The target is the FAD assembly factor SdhE from Gammaproteobacteria: MDEKQILWKCRRGTKELDMLMTGFLNNFYHTVSDTHKEAFVKLLSYEDPTIYDLVLNKISSKDIAVNEIADMIRNMSLDSR

The starting binder is a nanobody, numbered sequentially along its chain: QVQLVETGGGLVQAGGSLRLSCAASGNFRRILVMGWYRQAPGKQRELVAAIFTNGYTNYADSVQGRFTISRDNAKNAVYLQMNSLTPEDTAVYFCNAQSLTPSGTFEVYPYWGQGTQVTVSS

In silico complex, binder last:
Amino acid sequence: MDEKQILWKCRRGTKELDMLMTGFLNNFYHTVSDTHKEAFVKLLSYEDPTIYDLVLNKISSKDIAVNEIADMIRNMSLDSR
Amino acid sequence: QVQLVETGGGLVQAGGSLRLSCAASGNFRRILVMGWYRQAPGKQRELVAAIFTNGYTNYADSVQGRFTISRDNAKNAVYLQMNSLTPEDTAVYFCNAQSLTPSGTFEVYPYWGQGTQVTVSS
């Protein structure tokens, strides 16, 4: 999936989530492994409420890399807990 | 303003080890990622290793298994243990830190050290 397609998927139904997804793409996507790049794309395949729940640690994915990406996004947006 | 201070570079024989250190000081918002890049003469600057505040690490394929990045979040310091060095590791090594900007838009600003020379002789 090329970066233009990924950017399009970063557009979400809320401004906060849109900025979080776009912020990760612009600032960290190129710094992570290929496995974690794929995990970010998988995270973007979920609906907004699920993405929020993953980022806030309310649920976990079976894919550990997705959980690690979600945790990075949480750290990007918030101080610790 | 953020300053990155690098130490630990130098001349070492092939097969040897070096440990690089870098600490951030100054007025900054939270530093989310710290890492090391290197640039050999005539080549582009490349990522060597990065470490995130949550402990996630990523390494260039060429250094995987030989180099270890670690981070002291309280000191905003990052370290690179370089083992089994070869002449191909010869480069200027730059510390990098990515800090949140005050804009509130989840933007980060990259800070760079001045670089430290690592020279590996055969």

The site is mostly helical. The binder's CDR1 meets target Phe28 and Met76, CDR2 lies over the region around target Thr31, Val32 and Met72, and CDR3 reaches target Met19, Leu20 and Asn27. Nothing here is measured: every structure and outcome is a computed prediction.

Trial 1 puts histidine in place of both Arg30 (CDR1), which grazes target Asn75, Leu78 and Asp79, and Phe52 (CDR2), which rests against target Phe28, Thr31, Val32 and Met72. Is affinity likely to rise or fall?

Prediction: It is likely to fall sharply. No reliable binding pose emerges. A polar ring may suit Phe52's largely hydrophobic patch poorly, though either edit could be responsible.

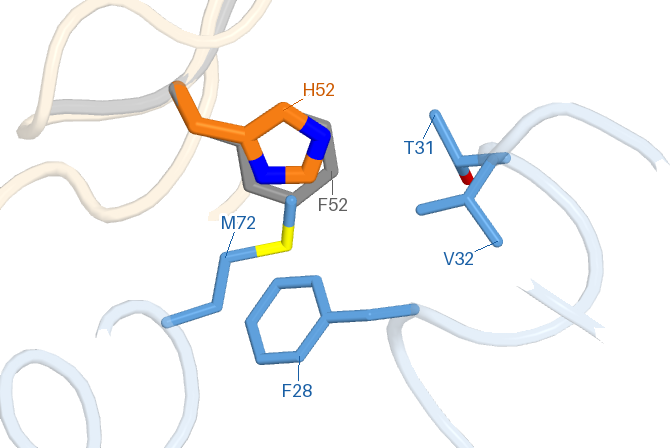
Histidine in place of Phe52, overlaid on the earlier pose by target Phe28, Thr31, Val32 and Met72, with the old side chain gray, the new orange and the target's residues blue. In every panel, a dashed line is a polar contact in that particular model; only those that persist from model to model count as bonds in the text.

Trial 2 tries valine in place of Phe52, at that same patch. Does this undermine what the best design so far does well?

Prediction: Yes, severely, leaving no dependable pose. Valine is hydrophobic but probably too short to cover what the ring covers.

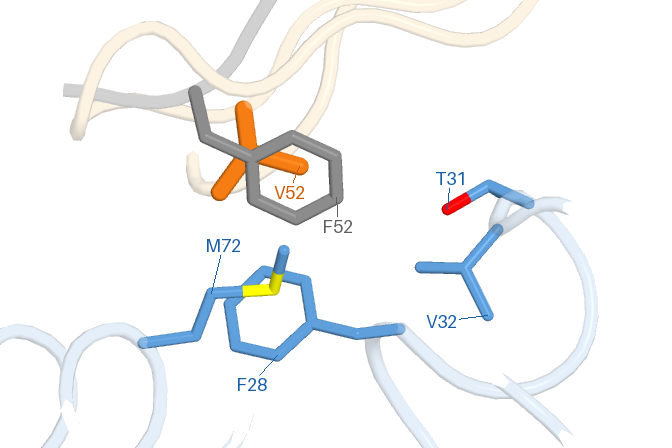
Valine in place of Phe52, beside target Phe28, Thr31, Val32 and Met72.

Trial 3 combines histidine in place of the lightly engaged Arg30 with asparagine in place of Leu32 (CDR1), which touches target Phe28 and Met76. Which way does binding move?

Prediction: Steeply downward, and the binder's placement becomes uncertain. An amide between two nonpolar neighbours is a plausible cost, but its effect is not isolated.

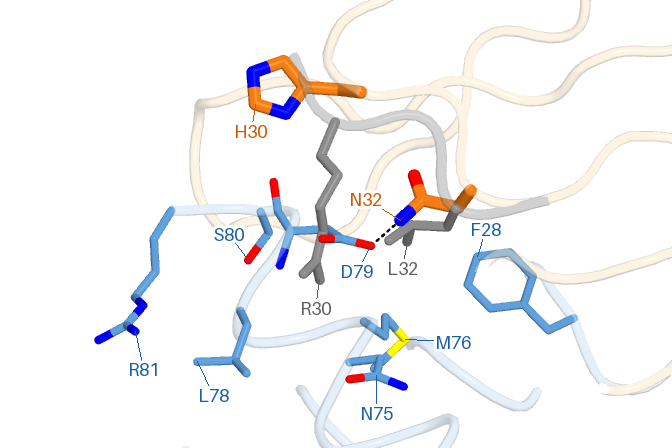
Asparagine in place of Leu32 and histidine in place of Arg30, near target Phe28, Asn75, Met76 and Asp79.

Trial 4 has methionine in place of Phe52, the ring against target Phe28 and Met72. Does this variant outperform the best design so far?

Prediction: No, it falls far short, without a credible pose. Even a long nonpolar chain fails to substitute, suggesting that the ring's flat, rigid shape matters.

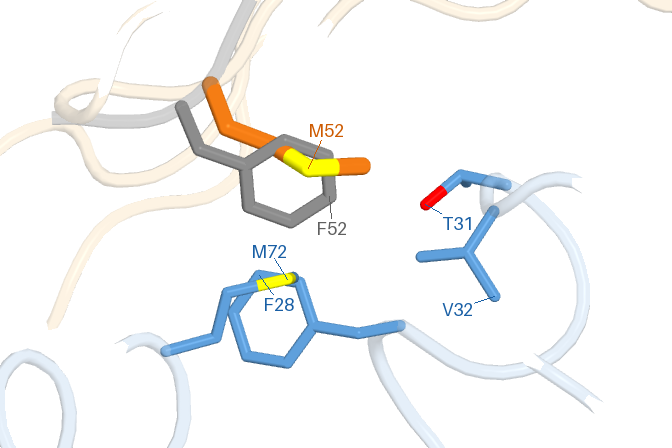
Methionine in place of Phe52, beside target Phe28, Thr31, Val32 and Met72.

Trial 5 puts tyrosine in place of Val33 (CDR1), which contacts target Phe28. Would you expect this to destabilise the complex?

Prediction: Yes, greatly. No convincing complex forms, perhaps because tyrosine is too bulky for the space valine occupies.

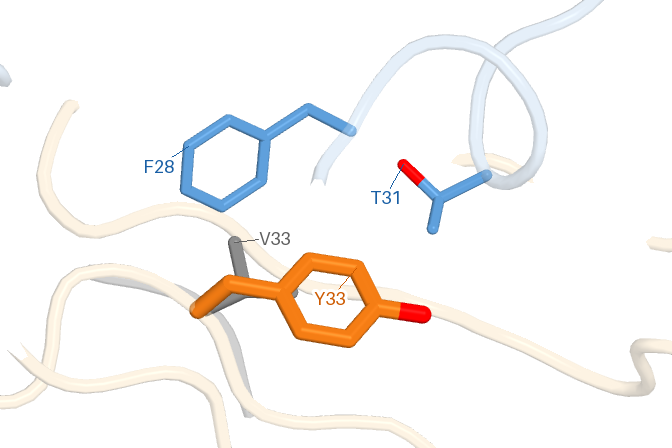
Tyrosine in place of Val33, near target Phe28 and Thr31.

Trial 6 uses lysine in place of Leu32 and serine in place of Val33. Both old residues touch target Phe28, and Leu32 also meets target Met76. Would the binder bind any differently?

Prediction: Yes, much more weakly, with no settled pose. Together, a charge and a hydroxyl probably deprive target Phe28 of hydrophobic cover.

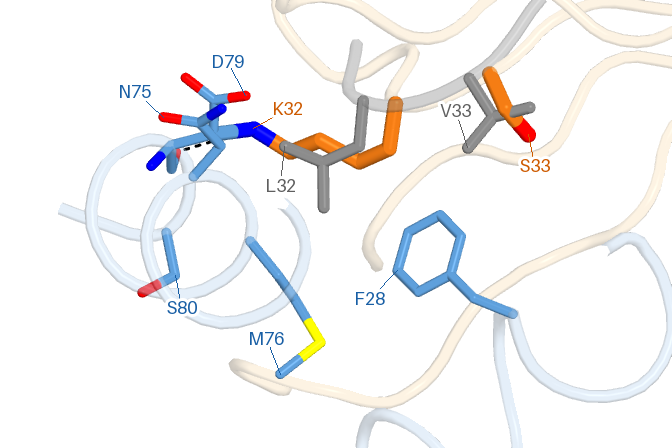
Lysine in place of Leu32 and serine in place of Val33, near target Phe28 and Met76.

Trial 7 returns to CDR2 with threonine in place of Asn54, which touches and hydrogen-bonds to target Asp71. Is a gain or a loss of affinity likelier?

Prediction: A large gain, and the edit is carried forward. Thr54 gives up the hydrogen bond but nestles against target Asp71, Met72 and Asn75, while binder Arg30 gains a hydrogen bond to Asn75. Threonine's compact, methyl-bearing branch likely fits this helix face more closely.

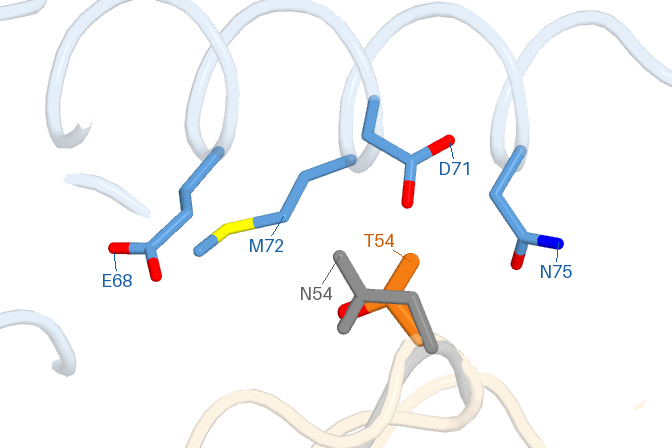
Threonine in place of Asn54, with target Glu68, Asp71, Met72 and Asn75.

Trial 8 pairs tryptophan in place of Phe52, on its hydrophobic patch, with asparagine in place of Tyr56 (CDR2). Tyr56 lies against target Val32, His36 and Met72 and hydrogen-bonds to the target's Ser33 backbone. Do these edits undermine the best design so far?

Prediction: Yes, badly, and no trustworthy pose remains. Tryptophan may crowd its patch, or asparagine may leave tyrosine's uncovered.

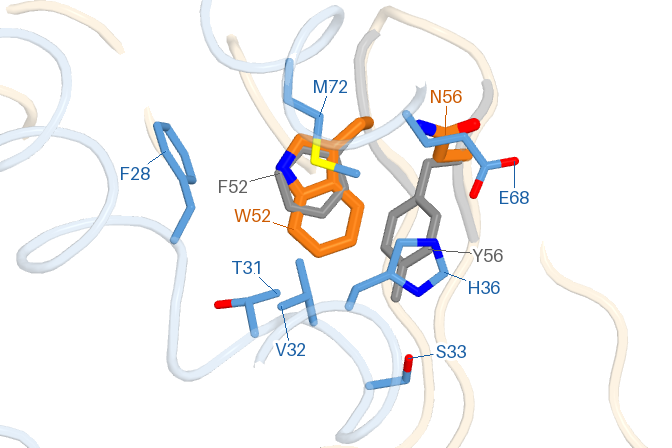
Tryptophan in place of Phe52 and asparagine in place of Tyr56, overlaid on the earlier pose by target Phe28, Val32, His36 and Met72.

Trial 9 puts tyrosine in place of both Phe52, by target Phe28 and Thr31, and Phe106 (CDR3). Phe106 contacts target Met19, Leu20, Met76, Ser77 and Ser80, and its backbone hydrogen-bonds to target Asn27. In which direction does binding change?

Prediction: Far downward. Both rings keep most of their neighbours, with Tyr52 hydrogen-bonding to target Thr31 and Tyr106 to target Glu16. However, the bond to Asn27 disappears, as does binder Thr105's contact with target Met19. The new bonds may not repay the cost of burying hydroxyls.

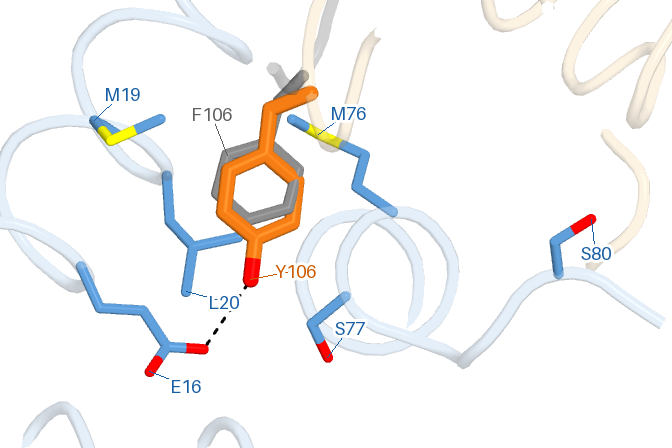
Tyrosine in place of Phe106, among target Glu16, Met19, Leu20, Met76 and Ser77.

Trial 10 edits CDR3 with lysine in place of Gln98, which brushes target Asn27 and Phe28, and serine in place of Pro102, which has no lasting target contact. Does this outperform the best design so far?

Prediction: Yes, it does, and both edits are kept. Lys98 lies along target Phe28 and hydrogen-bonds to target Thr31 and the Asn27 backbone; binder framework residue Leu47 also meets Thr31. Ser102 makes no lasting contact. Lysine's reach is a plausible explanation, but serine could contribute by changing the loop's flexibility.

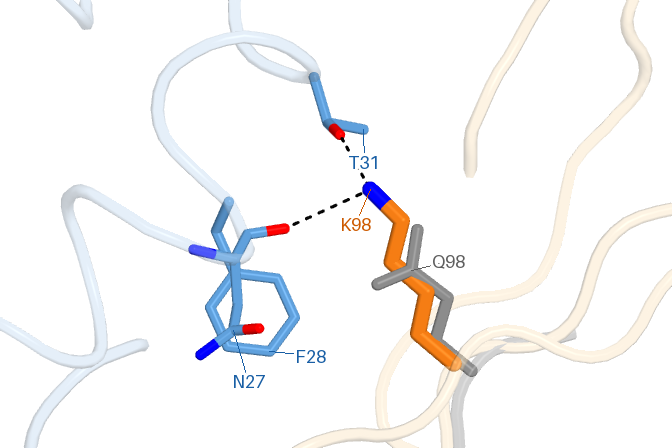
Lysine in place of Gln98, with target Asn27, Phe28 and Thr31.

Trial 11 has threonine in place of Leu32, which spans target Phe28 and Met76, and aspartate in place of Thr105 (CDR3), which touches target Met19. Is the complex likely to be destabilised?

Prediction: Yes, substantially. Thr32 keeps only Phe28 and Asp105 hardly reaches Met19, although binder Leu100 now contacts Met76. Both the shorter side chain and the charge beside a methionine could weaken packing.

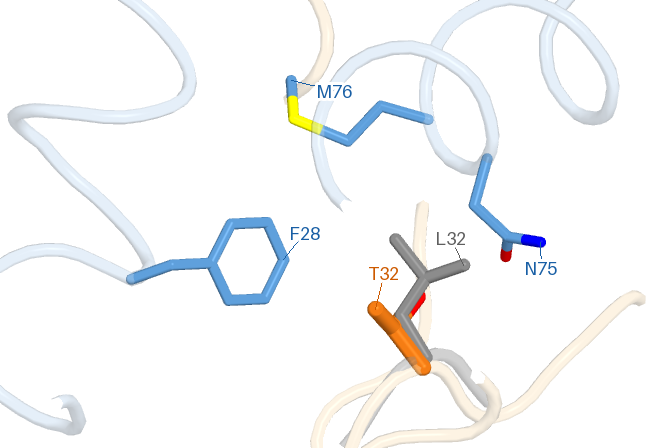
Threonine in place of Leu32, near target Phe28, Asn75 and Met76.

Trial 12 tries histidine in place of Arg29 (CDR1), which skims target Asp79 and Arg81, and asparagine in place of Thr105, beside target Met19. Would binding be any different?

Prediction: Yes, stronger, and both edits are carried forward. His29 only brushes target Ser80, and Asn105 keeps the Met19 contact. The contacts do not explain the gain.

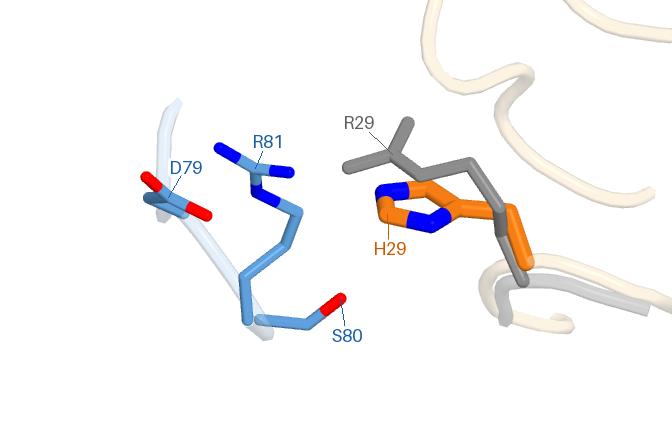
Histidine in place of Arg29, near target Asp79, Ser80 and Arg81.

Trial 13 puts glutamate in place of Lys98, which engages target Asn27, Phe28 and Thr31, and valine in place of Asn105, next to target Met19. Is affinity likely to be gained or lost?

Prediction: Lost, by a wide margin, with no reliable pose. Glutamate cannot donate hydrogen bonds as lysine does, a possible cause, though valine may share the blame.

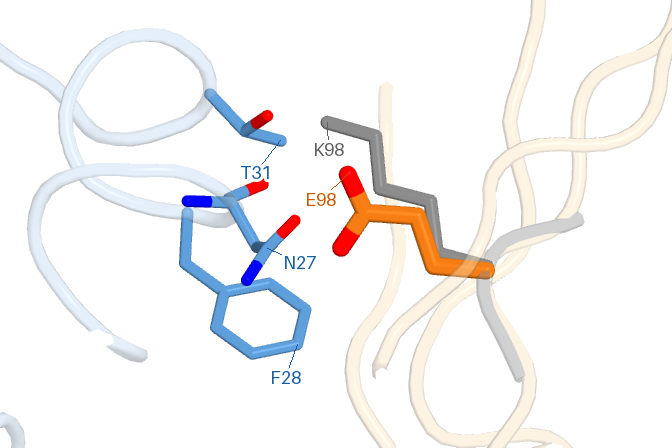
Glutamate in place of Lys98, overlaid on the earlier pose by target Asn27, Phe28 and Thr31.

Trial 14 uses tyrosine in place of His29, which lightly touches target Ser80. Does this undermine the best design so far?

Prediction: No, it roughly keeps pace, and His29 stays. Tyr29 hydrogen-bonds to target Asp79, but at the interface's edge, competition from water probably makes that bond worth little.

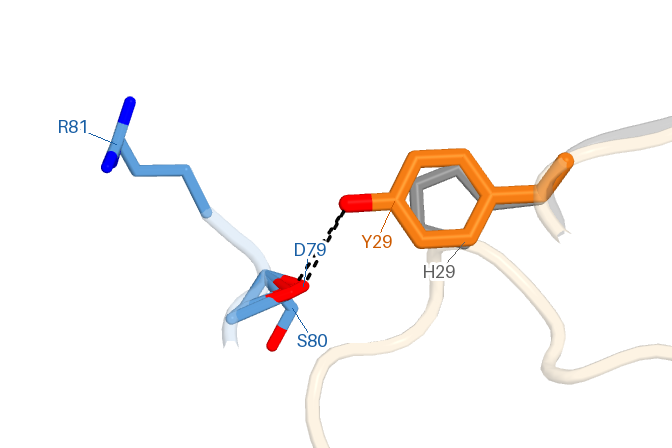
Tyrosine in place of His29, near target Asp79, Ser80 and Arg81.

Trial 15 combines phenylalanine in place of Leu32, between target Phe28 and Met76, with arginine in place of Lys98, bonded to target Asn27 and Thr31. Which way does binding go?

Prediction: Sharply downward, and the pose shifts. Phe32 now meets target Ser77, while Arg98 contacts Met76 and Ser77 and bonds to the Met76 backbone. Binder Arg30 and Thr53 lose their hydrogen bonds to target Asn75, and binder Leu47 leaves target Thr31. One or both larger side chains may not fit the earlier arrangement.

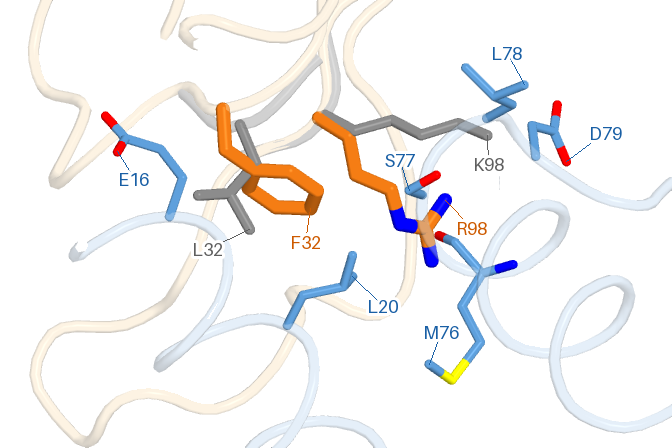
Arginine in place of Lys98 and phenylalanine in place of Leu32, near target Met76 and Ser77, with the old binder overlaid on the new pose.

Trial 16 puts glycine in place of Tyr56, which engages target Val32, Ser33, His36 and Met72, and serine in place of Val108 (CDR3), which touches target Asn27 and Phe28. Does this variant surpass the best design so far?

Prediction: No, it does far worse and finds no dependable pose. Both edits remove nonpolar surface, and glycine may also loosen CDR2.

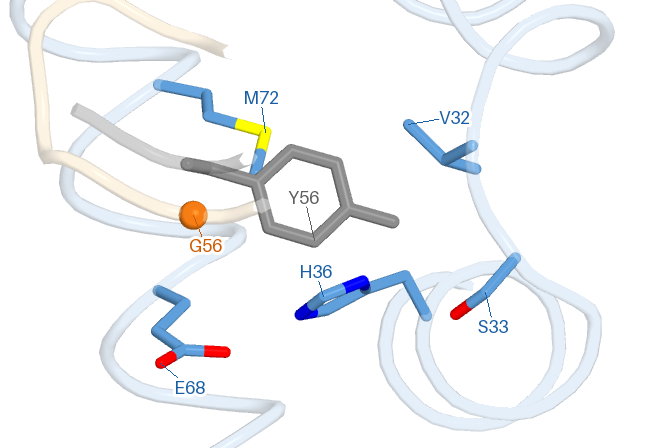
Glycine in place of Tyr56, near target Val32, Ser33, His36 and Met72.

The overall best comes from trial 12 and carries His29, Thr54, Lys98, Ser102 and Asn105. It has a confidently modelled interface and is predicted to bind far better than the start: QVQLVETGGGLVQAGGSLRLSCAASGNFHRILVMGWYRQAPGKQRELVAAIFTTGYTNYADSVQGRFTISRDNAKNAVYLQMNSLTPEDTAVYFCNAKSLTSSGNFEVYPYWGQGTQVTVSS

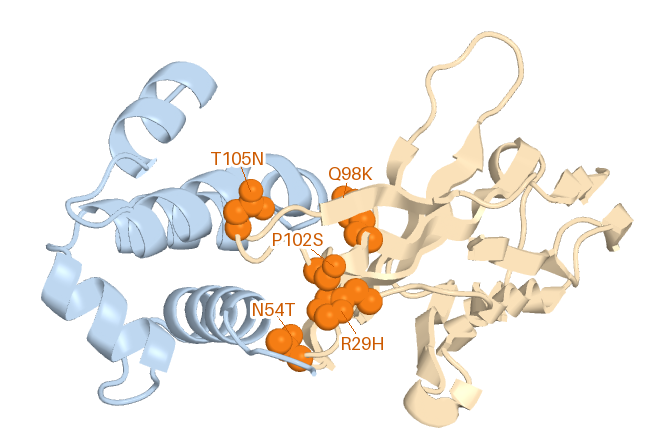
The final complex, with the target pale blue, the binder pale orange and side chains that differ from the start as orange spheres.

For this target, the predictions favor hydrophobic cover around its Phe28, Val32, Met72 and Met76. On the binder, that means phenylalanine at 52, where no tested substitute holds up, and a small nonpolar residue such as valine at 33. Leu32, Tyr56, Phe106 and Val108 also look worth keeping, though the evidence comes only from paired edits.

Around that core, the predictions favor compact threonine at binder position 54, with Arg30 and Thr53 bonding to target Asn75. Lysine at 98, a long hydrogen-bond donor, appears to suit target Asn27 and Thr31. Asparagine at 105 sits acceptably by target Met19, and position 29 takes histidine or tyrosine about equally. Avoid shrinking, enlarging or adding polarity to the hydrophobic core, and do not assume that an extra hydrogen bond improves predicted binding.